Tuning a nanobody against Mini-ribonuclease 3

The target is Mini-ribonuclease 3 from Bacillota: MDCIFEISQKLTEEEALKLPPLSLAFIGDSVQSLYERSLVTIGSSDPTGKLHTLVTEKVKAVSQADKVKGLIELMTESEQDLFRRARNAKIHTSAKHAEIGEYRYASGFEAVIGFLYLTGQTKRLKQFLS

The starting nanobody, numbered sequentially along its chain: QVQLVESGGALVQPGGSLRLSCAASGFTGYIYNERWYRQAPGKEREWVAGIRVIGSVTSYEDSVKGRFTISRDDARNTVYLQMNSLKPEDTAVYYCAALIYDYDSKSPYRVYWGQGTQVTVSS

Here is the predicted structure of the unmutated complex.
């Protein structure tokens, strides 16, 4: 059964790719956050959830940008192009640290997530969010 | 060198069950997640299921949900795919893949692939 909050008209890929890359990232951030928060909420009531915290701390040392770099090879050519455009989009910030690179990779990934959401590509969404 | 080795592929009748295994070795570091893909003759490779190591969070493609279960043995760095109620359309080469942070590699995060194991569901 489809979600009652599903957008009544999904975009074609061509229509979605005409949107500004950071607008797609804006949507993708929400989609990714909803997915992650749903998983945490469902799992947080597990009474056996225990010393998995130690493994979580080790995974936290790995940057999101590094994980995203590994996922790029799973993207289609169109998705990689969108990723690059969103990663390279102008941002209005004074930050000039290495953290800008991580932010840009996150934006690239979120743009692809937003694109997949607005075009209704649920299987691909699950693949990237898993 | 990182290696993923699948096993367990076989010929089974419709309605039957199989358990696939994929053992990861040859690295120093961490597995972030593991995934199963499949490729039927003449078709594109498709994602089937995934598991995050932390929290054992699982996800499934819709056509296998309820029939397939992904799980892992942390001690052996081995991921499994339990496949029940198999159908002829499940016939494919099954590939495991993992996103691995390997301290010793030049690019520490990559998706690594196994060579595949054949599953055939036929009368």
């Amino acid at each position: 059964m489809d979600c009652i909050f599903e957008i009544s008209q999904k975009l074609t890929e061509e229509e979605a790719l005409k949107l500004p890359p950071l607008s797609l990232a804006f949507i993708g951030d929400s989609v990714q956050s909803l997915y992650e928060r749903s998983l945490v909420t469902i799992g947080s009531s597990d009474p056996t959830g225990k010393l998995h915290t130690l493994v979580t701390e080790k995974v936290k040392a790995v940057s999101q940008a590094d994980k995203v770099k590994g996922l790029i090879e799973l993207m289609t050519e169109s998705e990689q192009d969108l990723f690059r455009r969103a990663r390279n989009a102008k941002i209005h910030t004074s930050a000039k640290h290495a953290e800008i690179g991580e932010y840009r990779y996150a934006s690239g990934f979120e743009a692809v997530i937003g694109f997949l959401y607005l075009t209704g590509q649920t299987k691909r969404l699950k693949q990237f969010l898993s | 060198q990182v290696q993923l080795v699948e096993s367990g592929g076989a010929l089974v009748q419709p309605g039957g069950s199989l358990r696939l295994s994929c053992a990861a070795s040859g690295f120093t570091g961490y597995i972030y997640n593991e995934r199963w893909y499949r490729q039927a003759p003449g078709k594109e490779r498709e994602w089937v299921a995934g598991i995050r190591v932390i929290g054992s969070v699982t996800s499934y493609e819709d056509s296998v949900k309820g029939r397939f279960t992904i799980s892992r043995d942390d001690a052996r760095n081995t991921v499994y795919l339990q496949m029940n109620s198999l159908k002829p359309e499940d016939t494919a080469v099954y590939y495991c893949a993992a996103l691995i942070y390997d301290y010793d590699s030049k690019s520490p995060y990559r998706v690594y692939w196994g060579q595949g194991t054949q599953v055939t569901v036929s009368s």

Every structure here is a computed model, and every binding outcome is a prediction rather than a measurement.

1. Here is the prediction for Y32D with R35G: binding is sharply down. In the binder's CDR1 loop, Y32 rests against target V59 and K67, while R35 hydrogen-bonds to the backbone of target Q127. The variant cannot be placed reliably on the target. Aspartate and glycine probably lack the reach to replace those contacts, and the starting design remains the baseline.

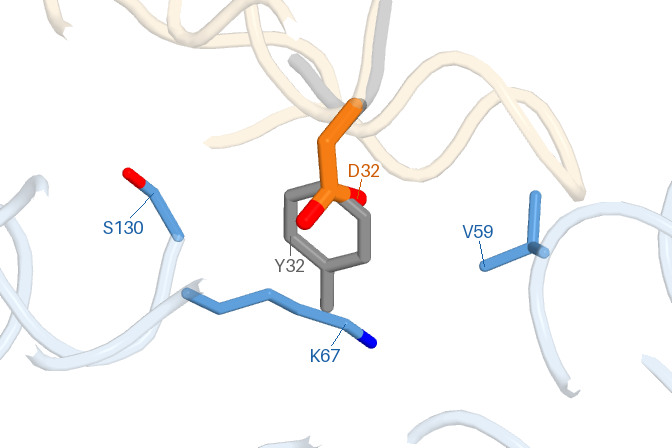
Y32D near target V59, K67 and S130, overlaid on the baseline pose, with the old side chain gray, the new one orange and target residues blue. These views use one predicted model apiece and draw its polar contacts as dashes; a bond that most other predictions lack is treated as absent in the text.

2. As far as predicted binding goes, Y30P with V111G is highly detrimental. Binder Y30 in CDR1 only grazes target K58, and V111 in CDR3 lies against target E73. No dependable pose emerges afterward. Proline may distort one loop while glycine removes packing from the other, so either could be responsible.

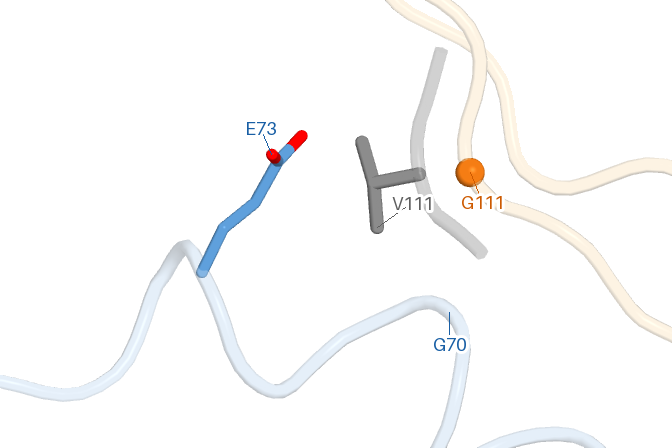
V111G beside target G70 and E73.

3. For Y30E, R35I, R52E and V111N, the predicted call is binding much weaker than the baseline's. Binder R52 in CDR2 forms a salt bridge with target E36, hydrogen-bonds to the backbone of target L129 and leans on target S130. The variant's placement is uncertain. Glutamate would plausibly repel E36, although the contacts of binder R35 and V111 are also at stake.

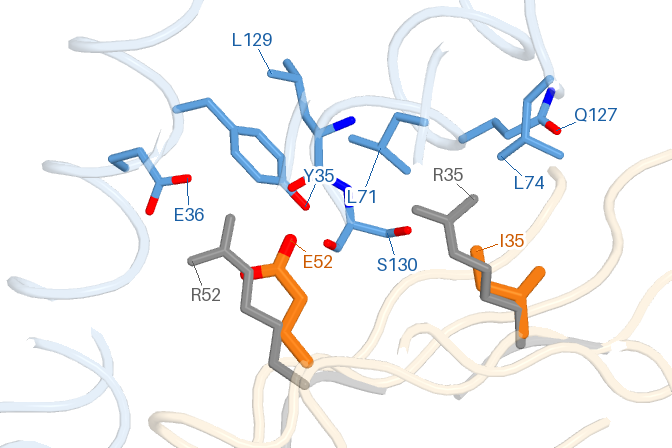
R52E and R35I overlaid on the baseline pose, near target E36, Q127, L129 and S130.

4. Consider Y101K with S105T, both in CDR3. Relative to the baseline, predicted affinity is raised. Binder Y101 sits against target V62, whereas K101 forms a salt bridge with target D66. Position 105 makes no lasting contact in either form. Nearby, binder P108 gains packing against target K69, and binder Y109 gains a hydrogen bond between its backbone and that of target G70. The new charge pair is a likely contributor, though it is not tested alone. Both changes enter the baseline.

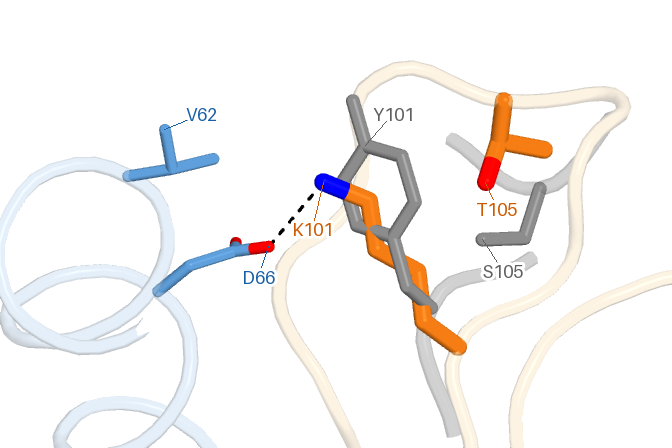
Y101K and S105T with target V62 and D66.

5. The variant with R52V, L99M, S107H and Y109Q shows greatly reduced binding in the model. In the baseline's CDR3, S107 has no stable partner, while Y109 lies along target D66 and K67. Valine cannot reproduce the salt bridge from binder R52 to target E36, which may matter, but without a trustworthy pose the cause stays open.

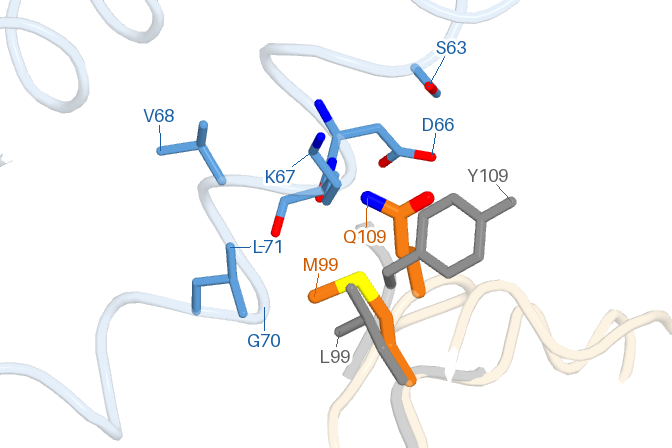
Y109Q and L99M overlaid on the baseline pose, near target D66, K67, G70 and L71.

6. The prediction for R52H with P108Y is that binding is far down. Binder P108 in CDR3 nestles against target D66 and K69, where tyrosine may be too bulky. Histidine at 52 is shorter than arginine and mostly uncharged, making it a poor partner for target E36. Both ideas are inferences, since the variant finds no clear placement.

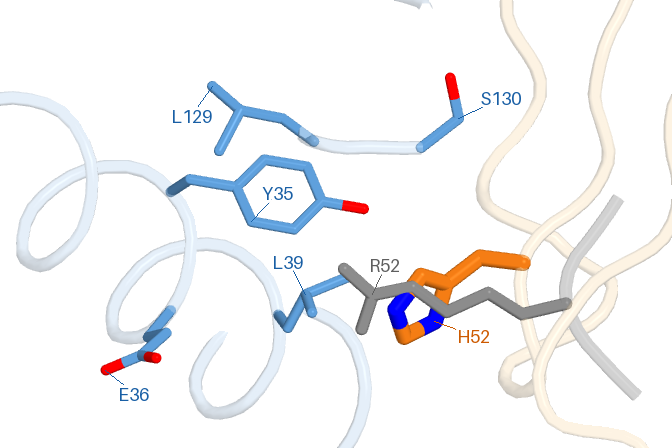
R52H among target Y35, E36, L39, L129 and S130.

7. For predicted binding, R35Y with Y109T is roughly neutral. Binder position 35 trades its hydrogen bond to the backbone of target Q127 for packing against target L74. Binder T109 gives up contact with target K67, but keeps the backbone bond to target G70 and adds a hydrogen bond to target D66. Other hydrogen bonds come and go, and binder R52 moves near the like-charged target K67. Gains and losses appear to cancel, and the baseline stands.

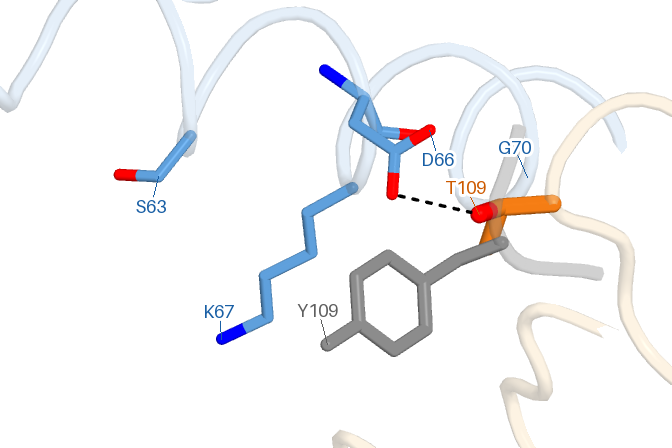
Y109T with target S63, D66, K67 and G70.

8. For P108D with V111H, the computed call is binding greatly weakened relative to the baseline. Binder D108 gains a salt bridge with target K69 but puts negative charge beside target D66, where proline simply packed. Binder H111 keeps valine's contacts with target E73 and L74, reaches target L71 and hydrogen-bonds to the backbone of target G70. Meanwhile, framework residues Y37 and Y60 lose their hydrogen bonds to target Q127 and K126, respectively. Repulsion and these distant losses seem to outweigh the local gains.

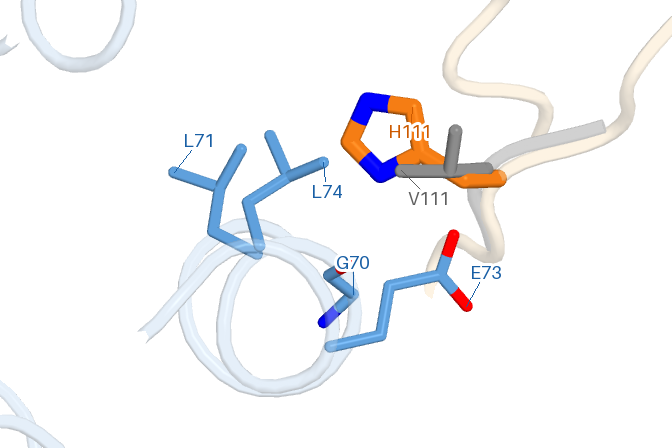
V111H against target G70, L71, E73 and L74.

9. Take I54A with V111L. Expected affinity rises above the baseline's. Binder I54 in CDR2 only brushes target V59, so little is given up when alanine makes no consistent contact. Binder L111 meets the same target residues as valine, E73 and L74. Leucine may fill that space better, but the contacts alone do not explain the gain. Both changes carry forward.

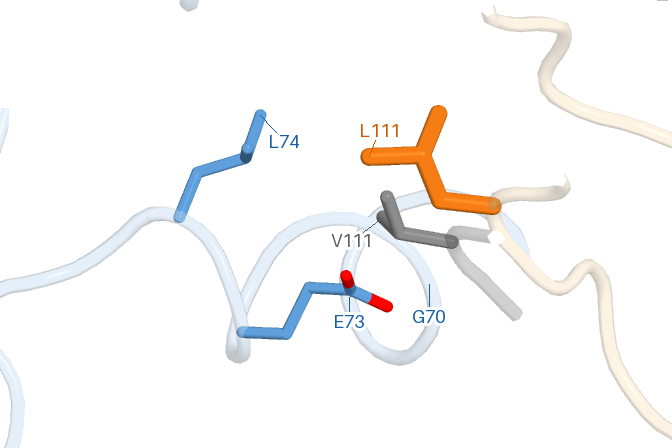
V111L beside target G70, E73 and L74.

10. The variant with Y30S, N33S, G55L and Y109H shows improved predicted binding. In the binder's CDR2, G55 has no stable contact, whereas L55 packs against target V40, K50, T53 and L54, plausibly burying nonpolar surface. Binder H109 keeps tyrosine's packing against target D66 and K67 and adds hydrogen bonding to D66. Binder S33 gives up asparagine's bond to the backbone of target S130, and position 30 stays out of contact. Elsewhere, binder R35 and W47 now hydrogen-bond to target S130, and binder R52 gains a salt bridge with target E57. No single change can be credited, and all four join the baseline.

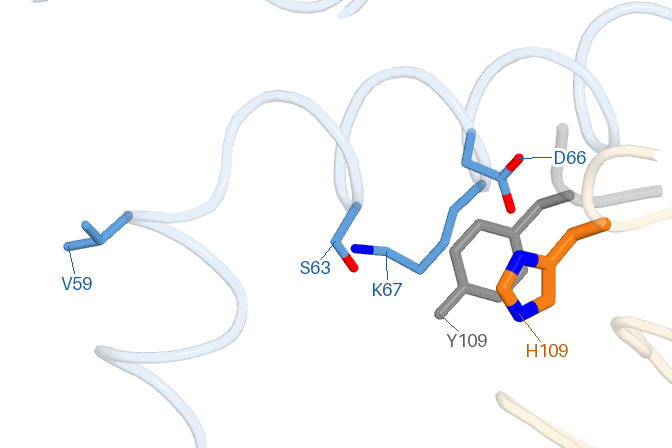
Y109H with target V59, S63, D66 and K67.

11. Here is the modelled call for S33I, R35G, R52Y and L99Y: binding is steeply down. In the baseline, R52 pairs with target E36 and E57, R35 bonds to the backbone of target S130, and L99 in CDR3 covers target G70 and L71. The variant has no convincing pose. Losing both arginines probably strips away polar contacts, and tyrosine at 99 may crowd the target helix.

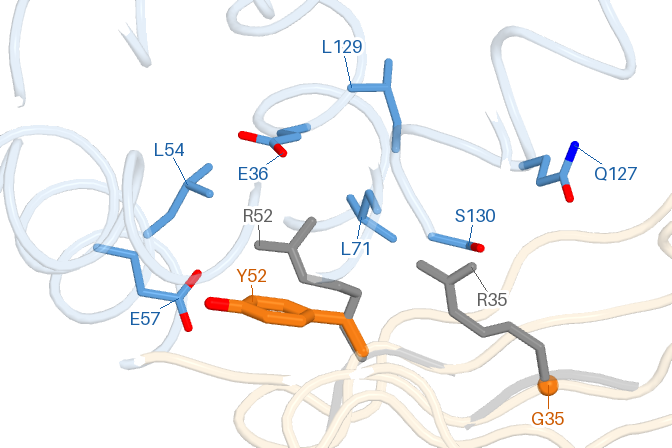
R52Y and R35G overlaid on the baseline pose, near target E36, E57, Q127 and S130.

12. In terms of predicted binding, the set Y32W, S33E, G50S and A54Q is very harmful. Binder Y32 rests on target K67, binder S33 and G50 skim target S130, and the backbone of binder A54 now hydrogen-bonds to target K50. Every replacement is larger, so crowding is a reasonable guess, but the model yields no reliable complex to check it against.

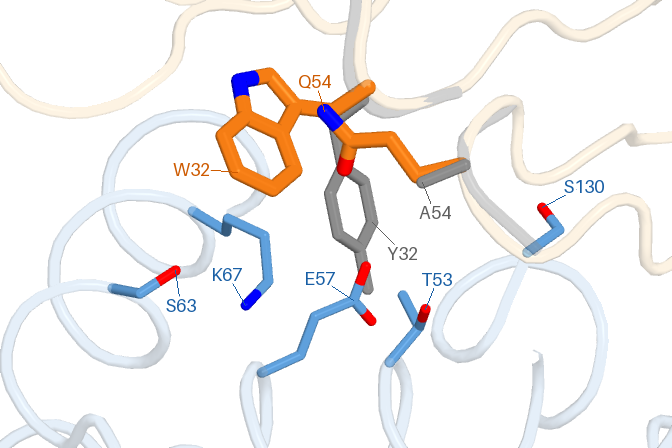
Y32W and A54Q overlaid on the baseline pose, near target T53, E57, S63 and K67.

13. For Y32R, R35I, S59Q and L99V, the prediction is binding far weaker than the baseline's. Binder S59 in CDR2 only lightly meets target Y35, K126 and S130. Arginine at 32 could repel target K67, isoleucine's side chain cannot hydrogen-bond to target S130, and valine may fall short of target G70 and L71. The pose is unresolved, so these remain possibilities.

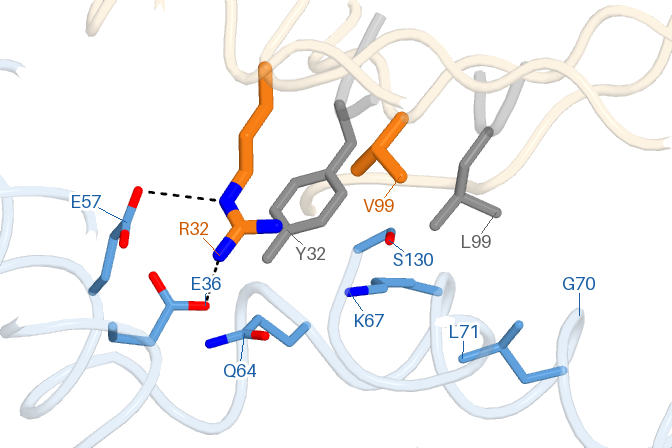
Y32R and L99V with target residues including Q64, K67, G70 and L71.

14. Consider S33P with P108A. Computed affinity is greatly lowered, and the variant has no settled position on the target. Binder S33 hardly meets target S130, while P108 sits against target D66 and K69. Because proline restricts the backbone, adding it to CDR1 and removing it from CDR3 could reshape either loop.

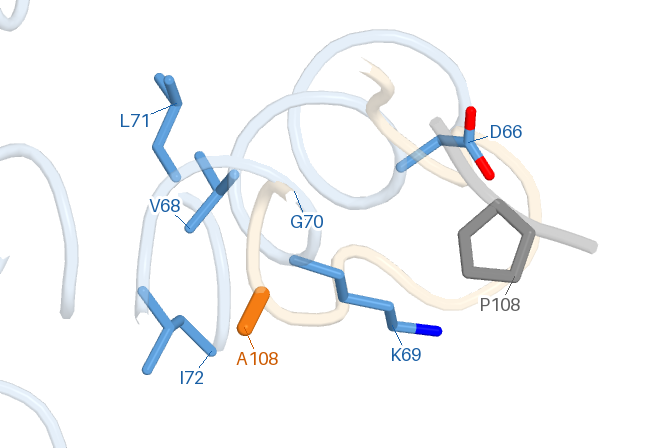
P108A overlaid on the baseline pose, near target D66, K69 and G70.

15. The variant with R35N and P108R shows much reduced predicted binding. Binder N35 only brushes target S130, where arginine made a hydrogen bond, and binder R108 replaces proline's packing with a glancing contact on target D66. The pose shifts: binder W47 loses its bond to target S130, and binder L55 and V57 lose contact with target T53 and V40, respectively. The local losses seem to spread across the interface.

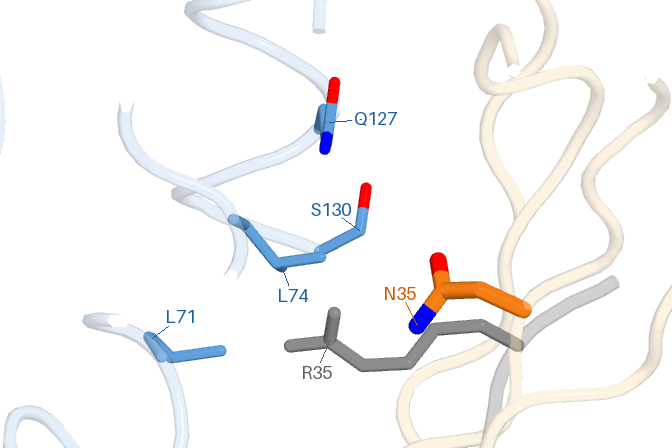
R35N near target L71, L74, Q127 and S130.

16. The predicted call for S33R with G50V is that binding is heavily down. Both original binder residues are small and just reach target S130, the end of the target chain. Bulkier side chains may leave it too little room, though no credible pose is available to confirm this. The baseline is kept.

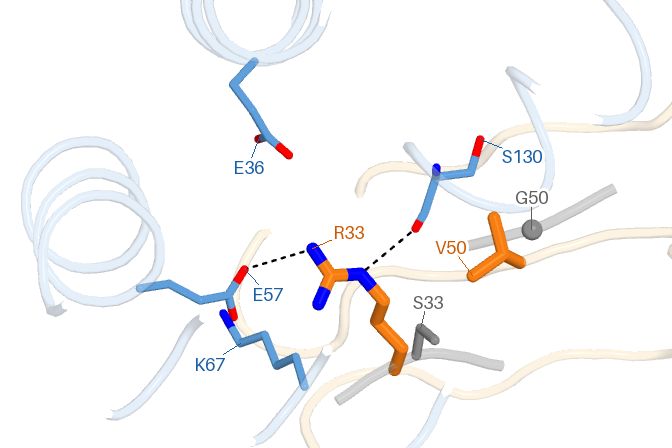
S33R and G50V with target E36, E57, K67 and S130.

The best design is the baseline set in step 10, which is predicted to bind far better than the start. It carries Y30S, N33S, I54A, G55L, Y101K, S105T, Y109H and V111L.

Its sequence: QVQLVESGGALVQPGGSLRLSCAASGFTGSIYSERWYRQAPGKEREWVAGIRVALSVTSYEDSVKGRFTISRDDARNTVYLQMNSLKPEDTAVYYCAALIKDYDTKSPHRLYWGQGTQVTVSS

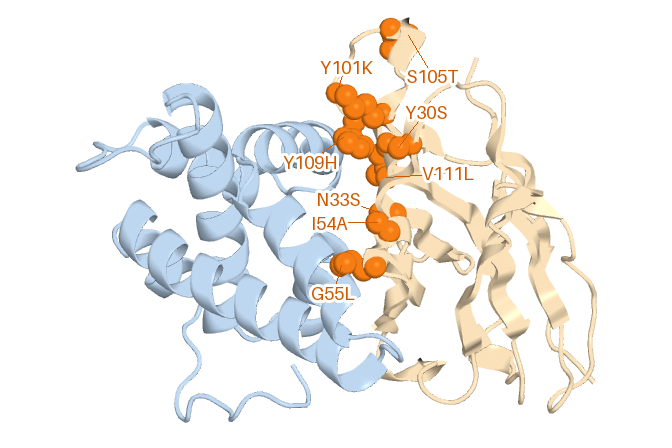
The whole final complex, with the target pale blue, the binder pale orange and the side chains that differ from the start as orange spheres.

Against this target, the predictions favor positive or hydrogen-bonding side chains facing its acidic residues: binder R52 against target E36 and E57, and binder K101 and H109 against target D66. They also favor nonpolar packing on its helices, supplied by binder L55, L99, P108 and L111, with Y32 resting on target K67. The unchanged framework contributes too. Binder Y37 and W47 meet target Q127, binder E46 and D62 pair with target K123 and K126, and binder W113 engages target E73 and L74. Binder position 35 appears to need a long side chain with a polar end, since arginine is retained and tyrosine is tolerated.

The predictions disfavor variants that replace binder R52, Y32 or P108, shorten position 35, or put bulky residues at 33 and 50 or proline at 33. Variants with glycine or a polar residue at 111 also fare poorly. Because every step combines changes, these preferences describe patterns across variants, and none is established for a single residue alone.